Researcher: The target is a GP-PDE domain-containing protein from Candidatus Lokiarchaeota archaeon.

Target sequence: MKKISLYIGHRGTLVDYDENTLEAFDIAINSGANCIEIDVRRTKDKELLVFHDKTLARTIKGRGKLRNLTYGDVKNLKTKLRNQKIPLLEESMDFITNRTQLLVHLKDERIYKEVLNLIAKKGVLRNCTISGSDFNKLNRYKKTFRPIKTCFNITKGRGLDLNKFVEKGLRKNLKNIPDMINLRSDLISNQFIKACQINDIKSLAWSFLGYKKPLQIIKCLVDNQIDGILFDDYHNLEIIRKN

Starting nanobody, numbered sequentially: QVQLQESGGGLVQAGGSLRLSCAASERKFRFYLRGWFRQGPGKEREFAAAINYFGDHIYYADSVKGRFTISRDNDKNTVYLQMNSLKPDDTAVYYCAAAKNGPRGGVPKPEEYDYWGQGTQVTVSS

Modeller: Nothing here is measured; all structures and effects on binding are computed predictions.

Researcher: Judge N101L+P103A, in the binder's CDR3 loop. Does binding drop?

Modeller: Yes, it is predicted to drop. Neither this design nor the start settles into a reliable pose, so contacts cannot say why. The start remains the working design.

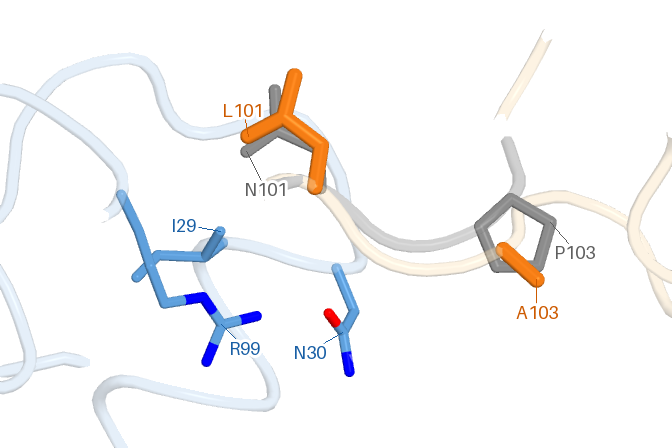
N101L+P103A near target I29, N30 and R99, with old side chains gray, new ones orange and target residues blue. Throughout, dashed lines are the polar contacts of just the one model drawn; the text goes by what most predictions agree on, which may be fewer bonds.

Researcher: Does K100Y+G102Y, also in CDR3, improve binding, or is it a liability?

Modeller: It's a predicted liability. With two added aromatic rings, the binder's placement is still too uncertain to interpret.

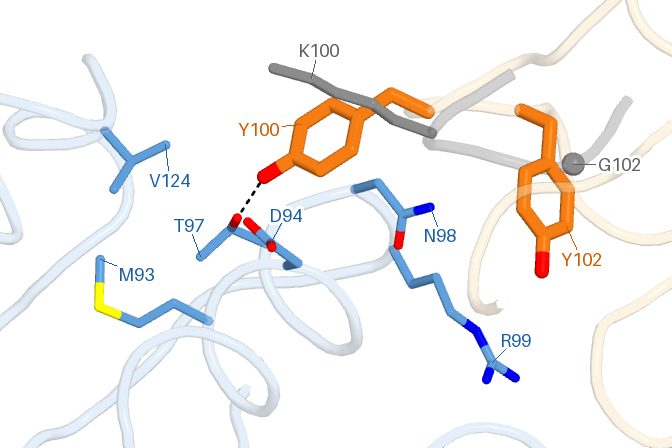
K100Y+G102Y near target D94, N98 and R99, with the old binder laid onto the new pose.

Researcher: Would you keep or drop K28R+Y53V, in CDR1 and CDR2?

Modeller: Keep it; predicted binding improves greatly, making this the working design. A confident pose appears, with binder R28 against target N98 and binder V53 against target F95. Compact, greasy valine may fit beside that ring better than tyrosine, though this pair alone cannot assign the credit.

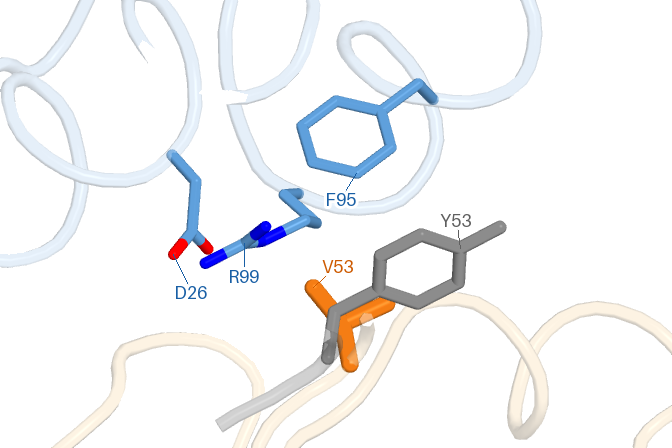
Y53V near target D26, F95 and R99.

Researcher: I'm thinking about D56S in CDR2. Worth it?

Modeller: Probably not; binding is predicted to fall. Binder D56 sits near target E23, a like charge, while serine makes no lasting contact. Removing that repulsion ought to help, so the contacts leave the loss unexplained.

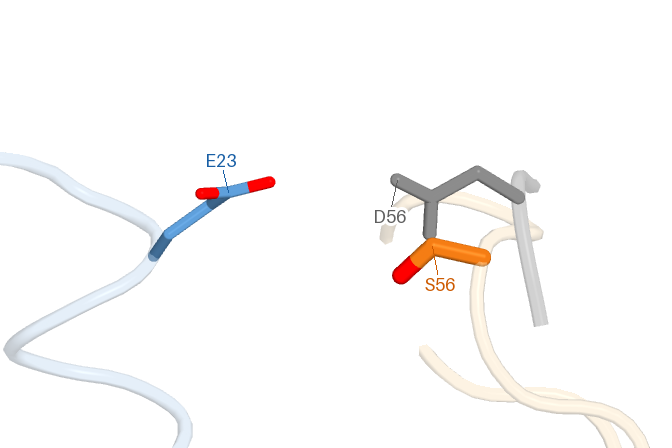
D56S near target E23.

Researcher: Does R28A+R104Q outperform the working design?

Modeller: No, it is predicted to underperform. Alanine still touches target N98, as arginine did. In CDR3, binder R104 forms a salt bridge with target E238, whereas neutral glutamine rests against target I27. The lost charge pair is a plausible cause, though two residues change.

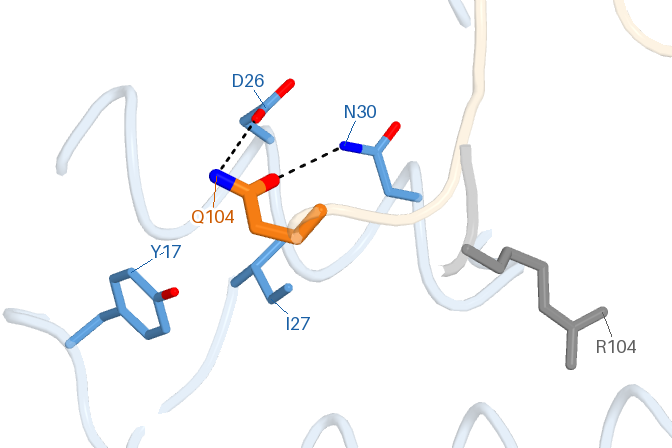
R104Q near target D26, I27 and N30, with the old binder laid onto the new pose.

Researcher: Characterise the effect of N101I+R104Y on binding.

Modeller: Strongly unfavourable in the prediction. Binder N101 only grazes target I29, N30 and R99, while isoleucine packs against I29 and N30. Tyrosine lies against target I27, Y234 and E238 but cannot form arginine's salt bridge. Packing apparently does not make up for the charge.

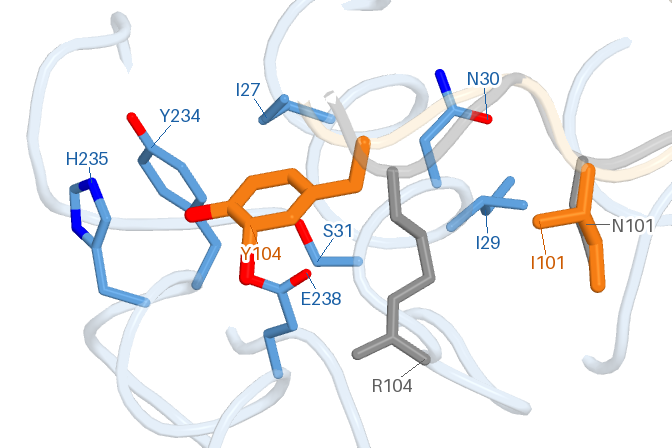
N101I+R104Y near target I27, I29, N30, Y234 and E238.

Researcher: Judge R28K. Does binding drop?

Modeller: No, predicted binding climbs, and this becomes the working design. Both positive side chains lie against target N98, so the contacts don't explain the preference. Restoring lysine leaves Y53V as the only difference from the start, which credits valine with the earlier gain.

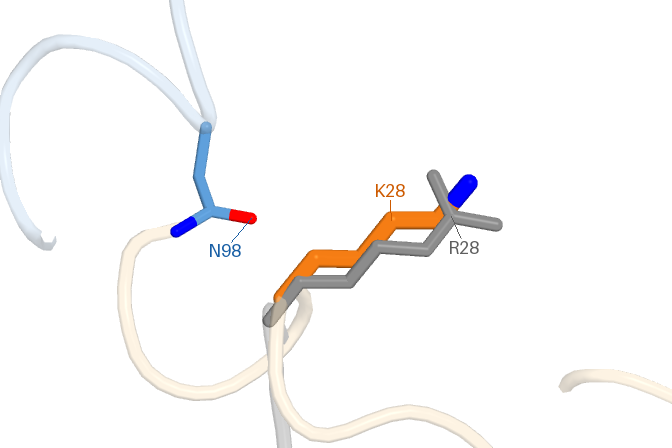
R28K beside target N98.

Researcher: Is F31M+F54K an improvement or a liability?

Modeller: A severe liability, by prediction, and no dependable pose remains. Binder F31, in CDR1, lies against target D94, F95 and N98; binder F54, in CDR2, covers target L22, E23, D26 and F95. Flexible methionine and charged lysine probably cannot reproduce the flat surfaces those rings offer F95.

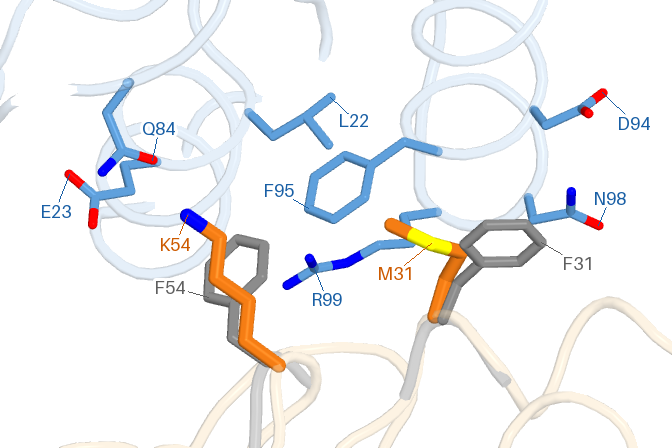
F31M+F54K laid onto the earlier pose, near target L22, E23, D94, F95 and N98.

Researcher: Keep or drop F54L?

Modeller: Drop it; predicted binding suffers badly. Leucine retains target L22, E23 and F95 but loses D26, and binder R104 comes away from target I27 and Y234. Being hydrophobic seems insufficient here: the ring's breadth may help seat the whole binder.

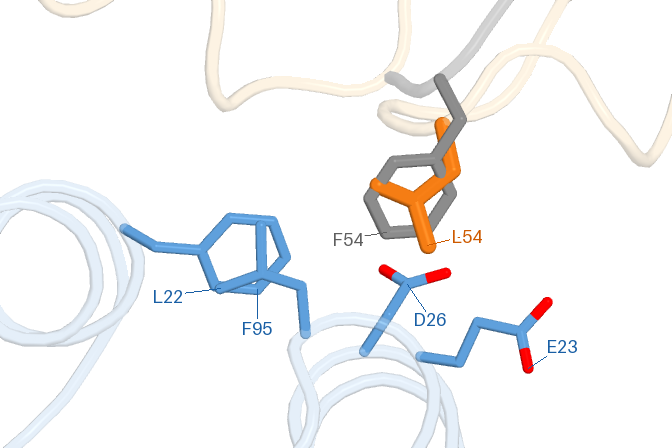
F54L near target L22, E23, D26 and F95.

Researcher: Is N101Y+R104A worth it?

Modeller: Probably not; a steep fall in binding is predicted. Tyrosine keeps asparagine's contact with target I29 and adds a hydrogen bond to target R99's backbone. Alanine, however, gives up the E238 salt bridge and the packing against target I27 and Y234, merely brushing the surface. That probably outweighs the new bond.

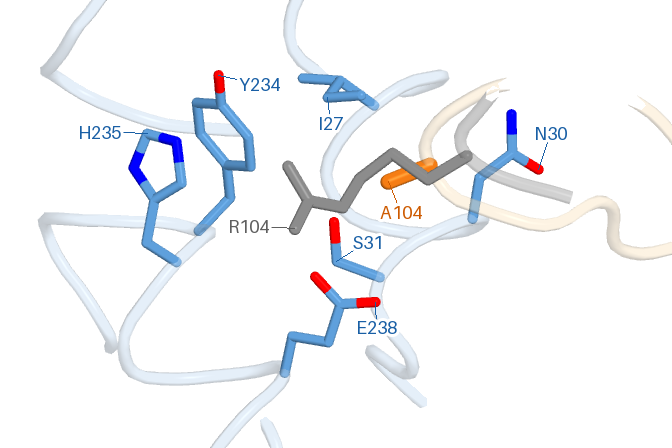
R104A near target I27, N30, Y234 and E238.

Researcher: Does I58T+G105K, in CDR2 and CDR3, beat the working design?

Modeller: Yes, it is predicted to bind better, and both replacements carry forward. Neither position touches the target consistently, before or after, but binder R104 now packs against target E238 as well as pairing with its charge. The effect may be indirect, through loop shape, and I cannot credit either replacement alone.

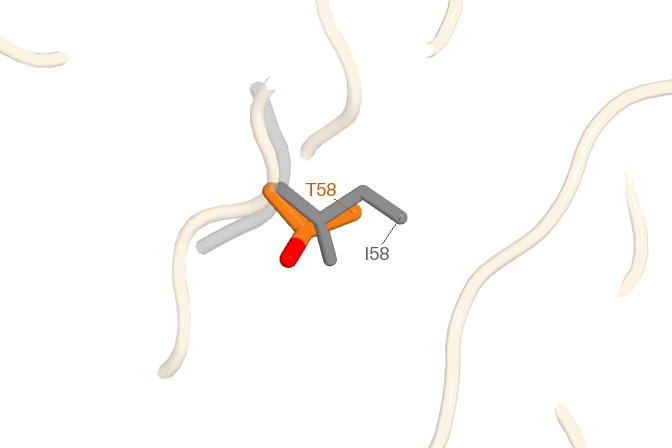
I58T, with no target residue close enough to draw.

Researcher: How would you characterise G102D, in CDR3?

Modeller: Very unfavourable: predicted binding falls sharply and the pose becomes uncertain. Binder G102 hydrogen-bonds through its backbone to target N30. Aspartate adds bulk and charge where the loop may need glycine's small size or flexibility.

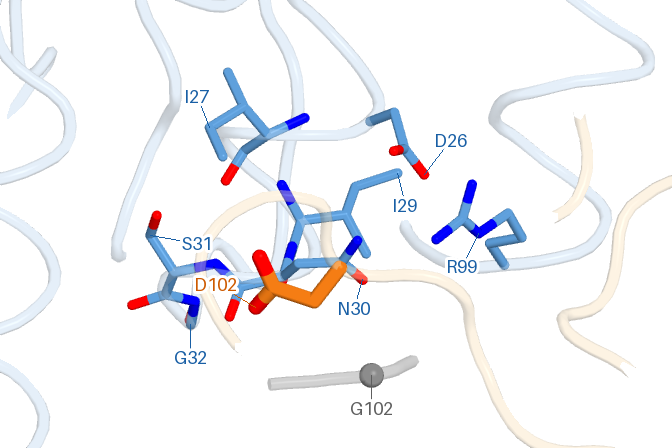
G102D laid onto the earlier pose, near target D26, I29, N30 and S31.

Researcher: Judge G102S+P103L. Does binding drop?

Modeller: Yes, heavily, according to the prediction. Serine preserves the backbone bond to target N30, and leucine, like proline, only skims that residue. Yet binder R104 loses its packing against target E238, suggesting that the loop shifts.

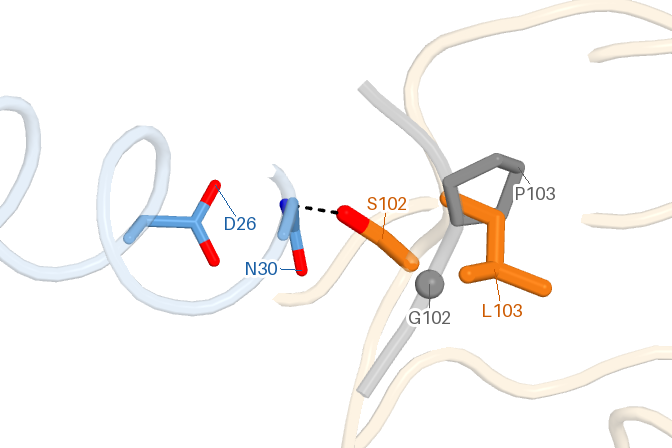
G102S+P103L near target D26 and N30.

Researcher: Does G102S alone help or hurt?

Modeller: It is predicted to hurt, though less than the pair, so losing proline probably adds to that cost. Serine keeps the backbone bond and makes another hydrogen bond to target N30, but binder N101 loses target I29. Even a small side chain seems to disturb this stretch.

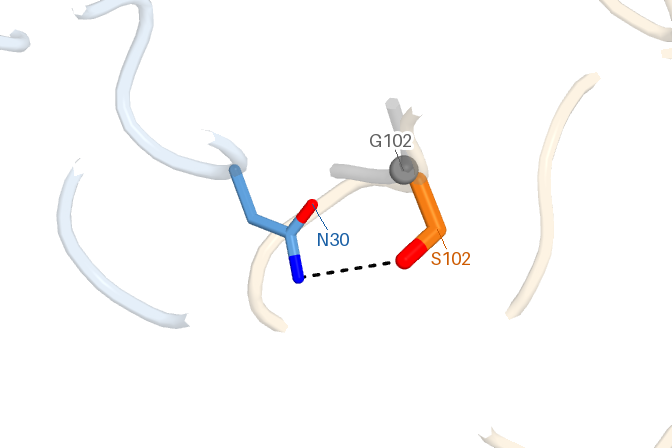
G102S beside target N30.

Researcher: Would you keep F31L+K100P?

Modeller: Drop it; predicted binding is far weaker, without a reliable pose. Leucine removes the ring lying on target D94, F95 and N98. Binder K100 packs against target R99 and bonds to it through the backbone, which proline constrains and strips of its amide hydrogen. Either change could be responsible.

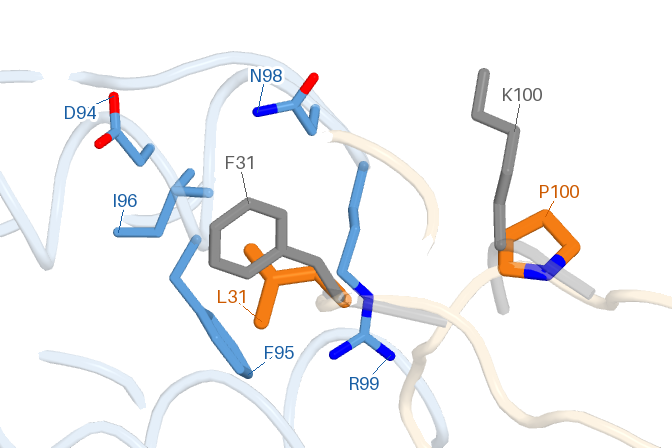
F31L+K100P laid onto the earlier pose, near target D94, F95, N98 and R99.

Researcher: What about F31L+F54H? Worth it?

Modeller: Probably not; a large loss is predicted, and the binder has no settled placement. Both phenylalanines contacting target F95 are gone. Histidine is aromatic, but smaller and more polar, so it may suit target L22 and F95 poorly; its share of the loss is unknown.

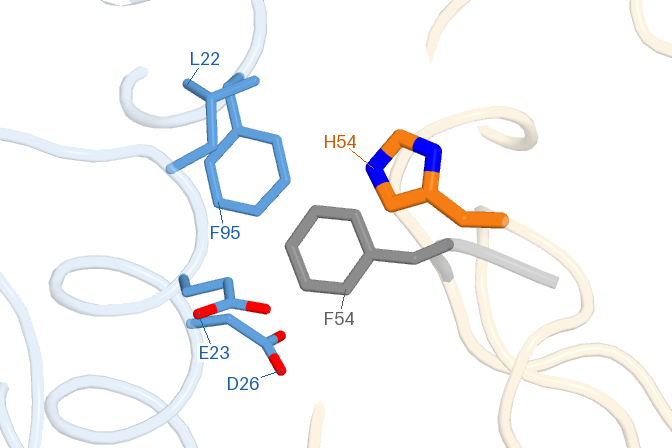
F54H laid onto the earlier pose, near target L22, E23, D26 and F95.

Researcher: Does F31L+R104H outperform the working design?

Modeller: No, it is predicted to do far worse, with no trustworthy pose. Besides the F31 ring, the binder loses R104, which packs against target I27, Y234 and E238, forms the salt bridge and bonds backbone to backbone with target N30. Shorter, mostly neutral histidine is an unlikely substitute, though the two effects cannot be separated.

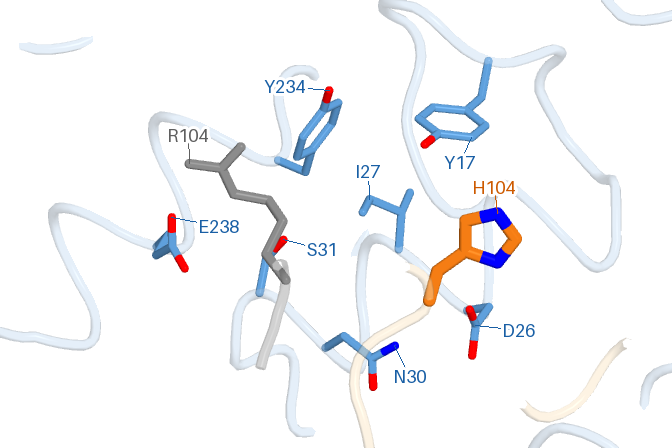
R104H laid onto the earlier pose, near target I27, N30, Y234 and E238.

Researcher: Which design comes out best overall?

Modeller: The one carrying Y53V+I58T+G105K, with a confident interface and far better predicted binding than the start.

Final sequence: QVQLQESGGGLVQAGGSLRLSCAASERKFRFYLRGWFRQGPGKEREFAAAINVFGDHTYYADSVKGRFTISRDNDKNTVYLQMNSLKPDDTAVYYCAAAKNGPRKGVPKPEEYDYWGQGTQVTVSS

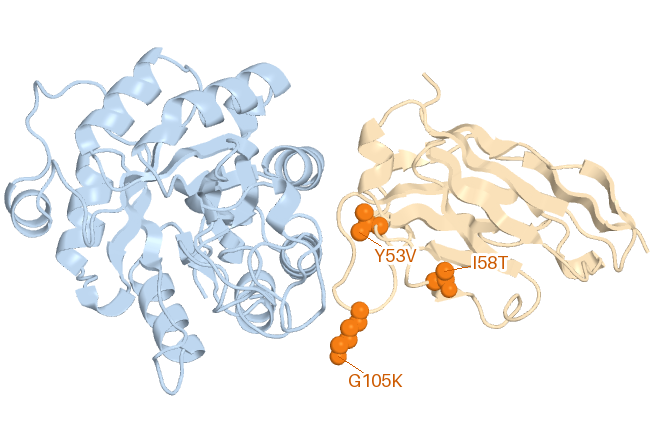
The final complex, with the target pale blue, the binder pale orange and side chains differing from the start as orange spheres.

Researcher: What does this target want from a binder?

Modeller: The predictions favour two anchors on its helical surface. One surrounds target F95, with compact valine at binder position 53 and phenylalanines at 54 and probably 31, which is only ever replaced alongside something else. The other appears to be binder R104, long enough to lie against target I27 and Y234 and charged to pair with E238, although its replacements also come only in pairs.

Around these, binder K28 and Y32 meet target N98, Y32 and K100 meet R99, N101 meets I29, and G102 bonds to N30. The predictions prefer lysine to arginine at 28, aspartate to serine at 56, and T58 with K105 as a pair.

They argue against giving up either phenylalanine, removing the charge at 104, putting a side chain at 102 or replacing P103. An added hydrogen bond or a relieved repulsion does not by itself mean better predicted binding.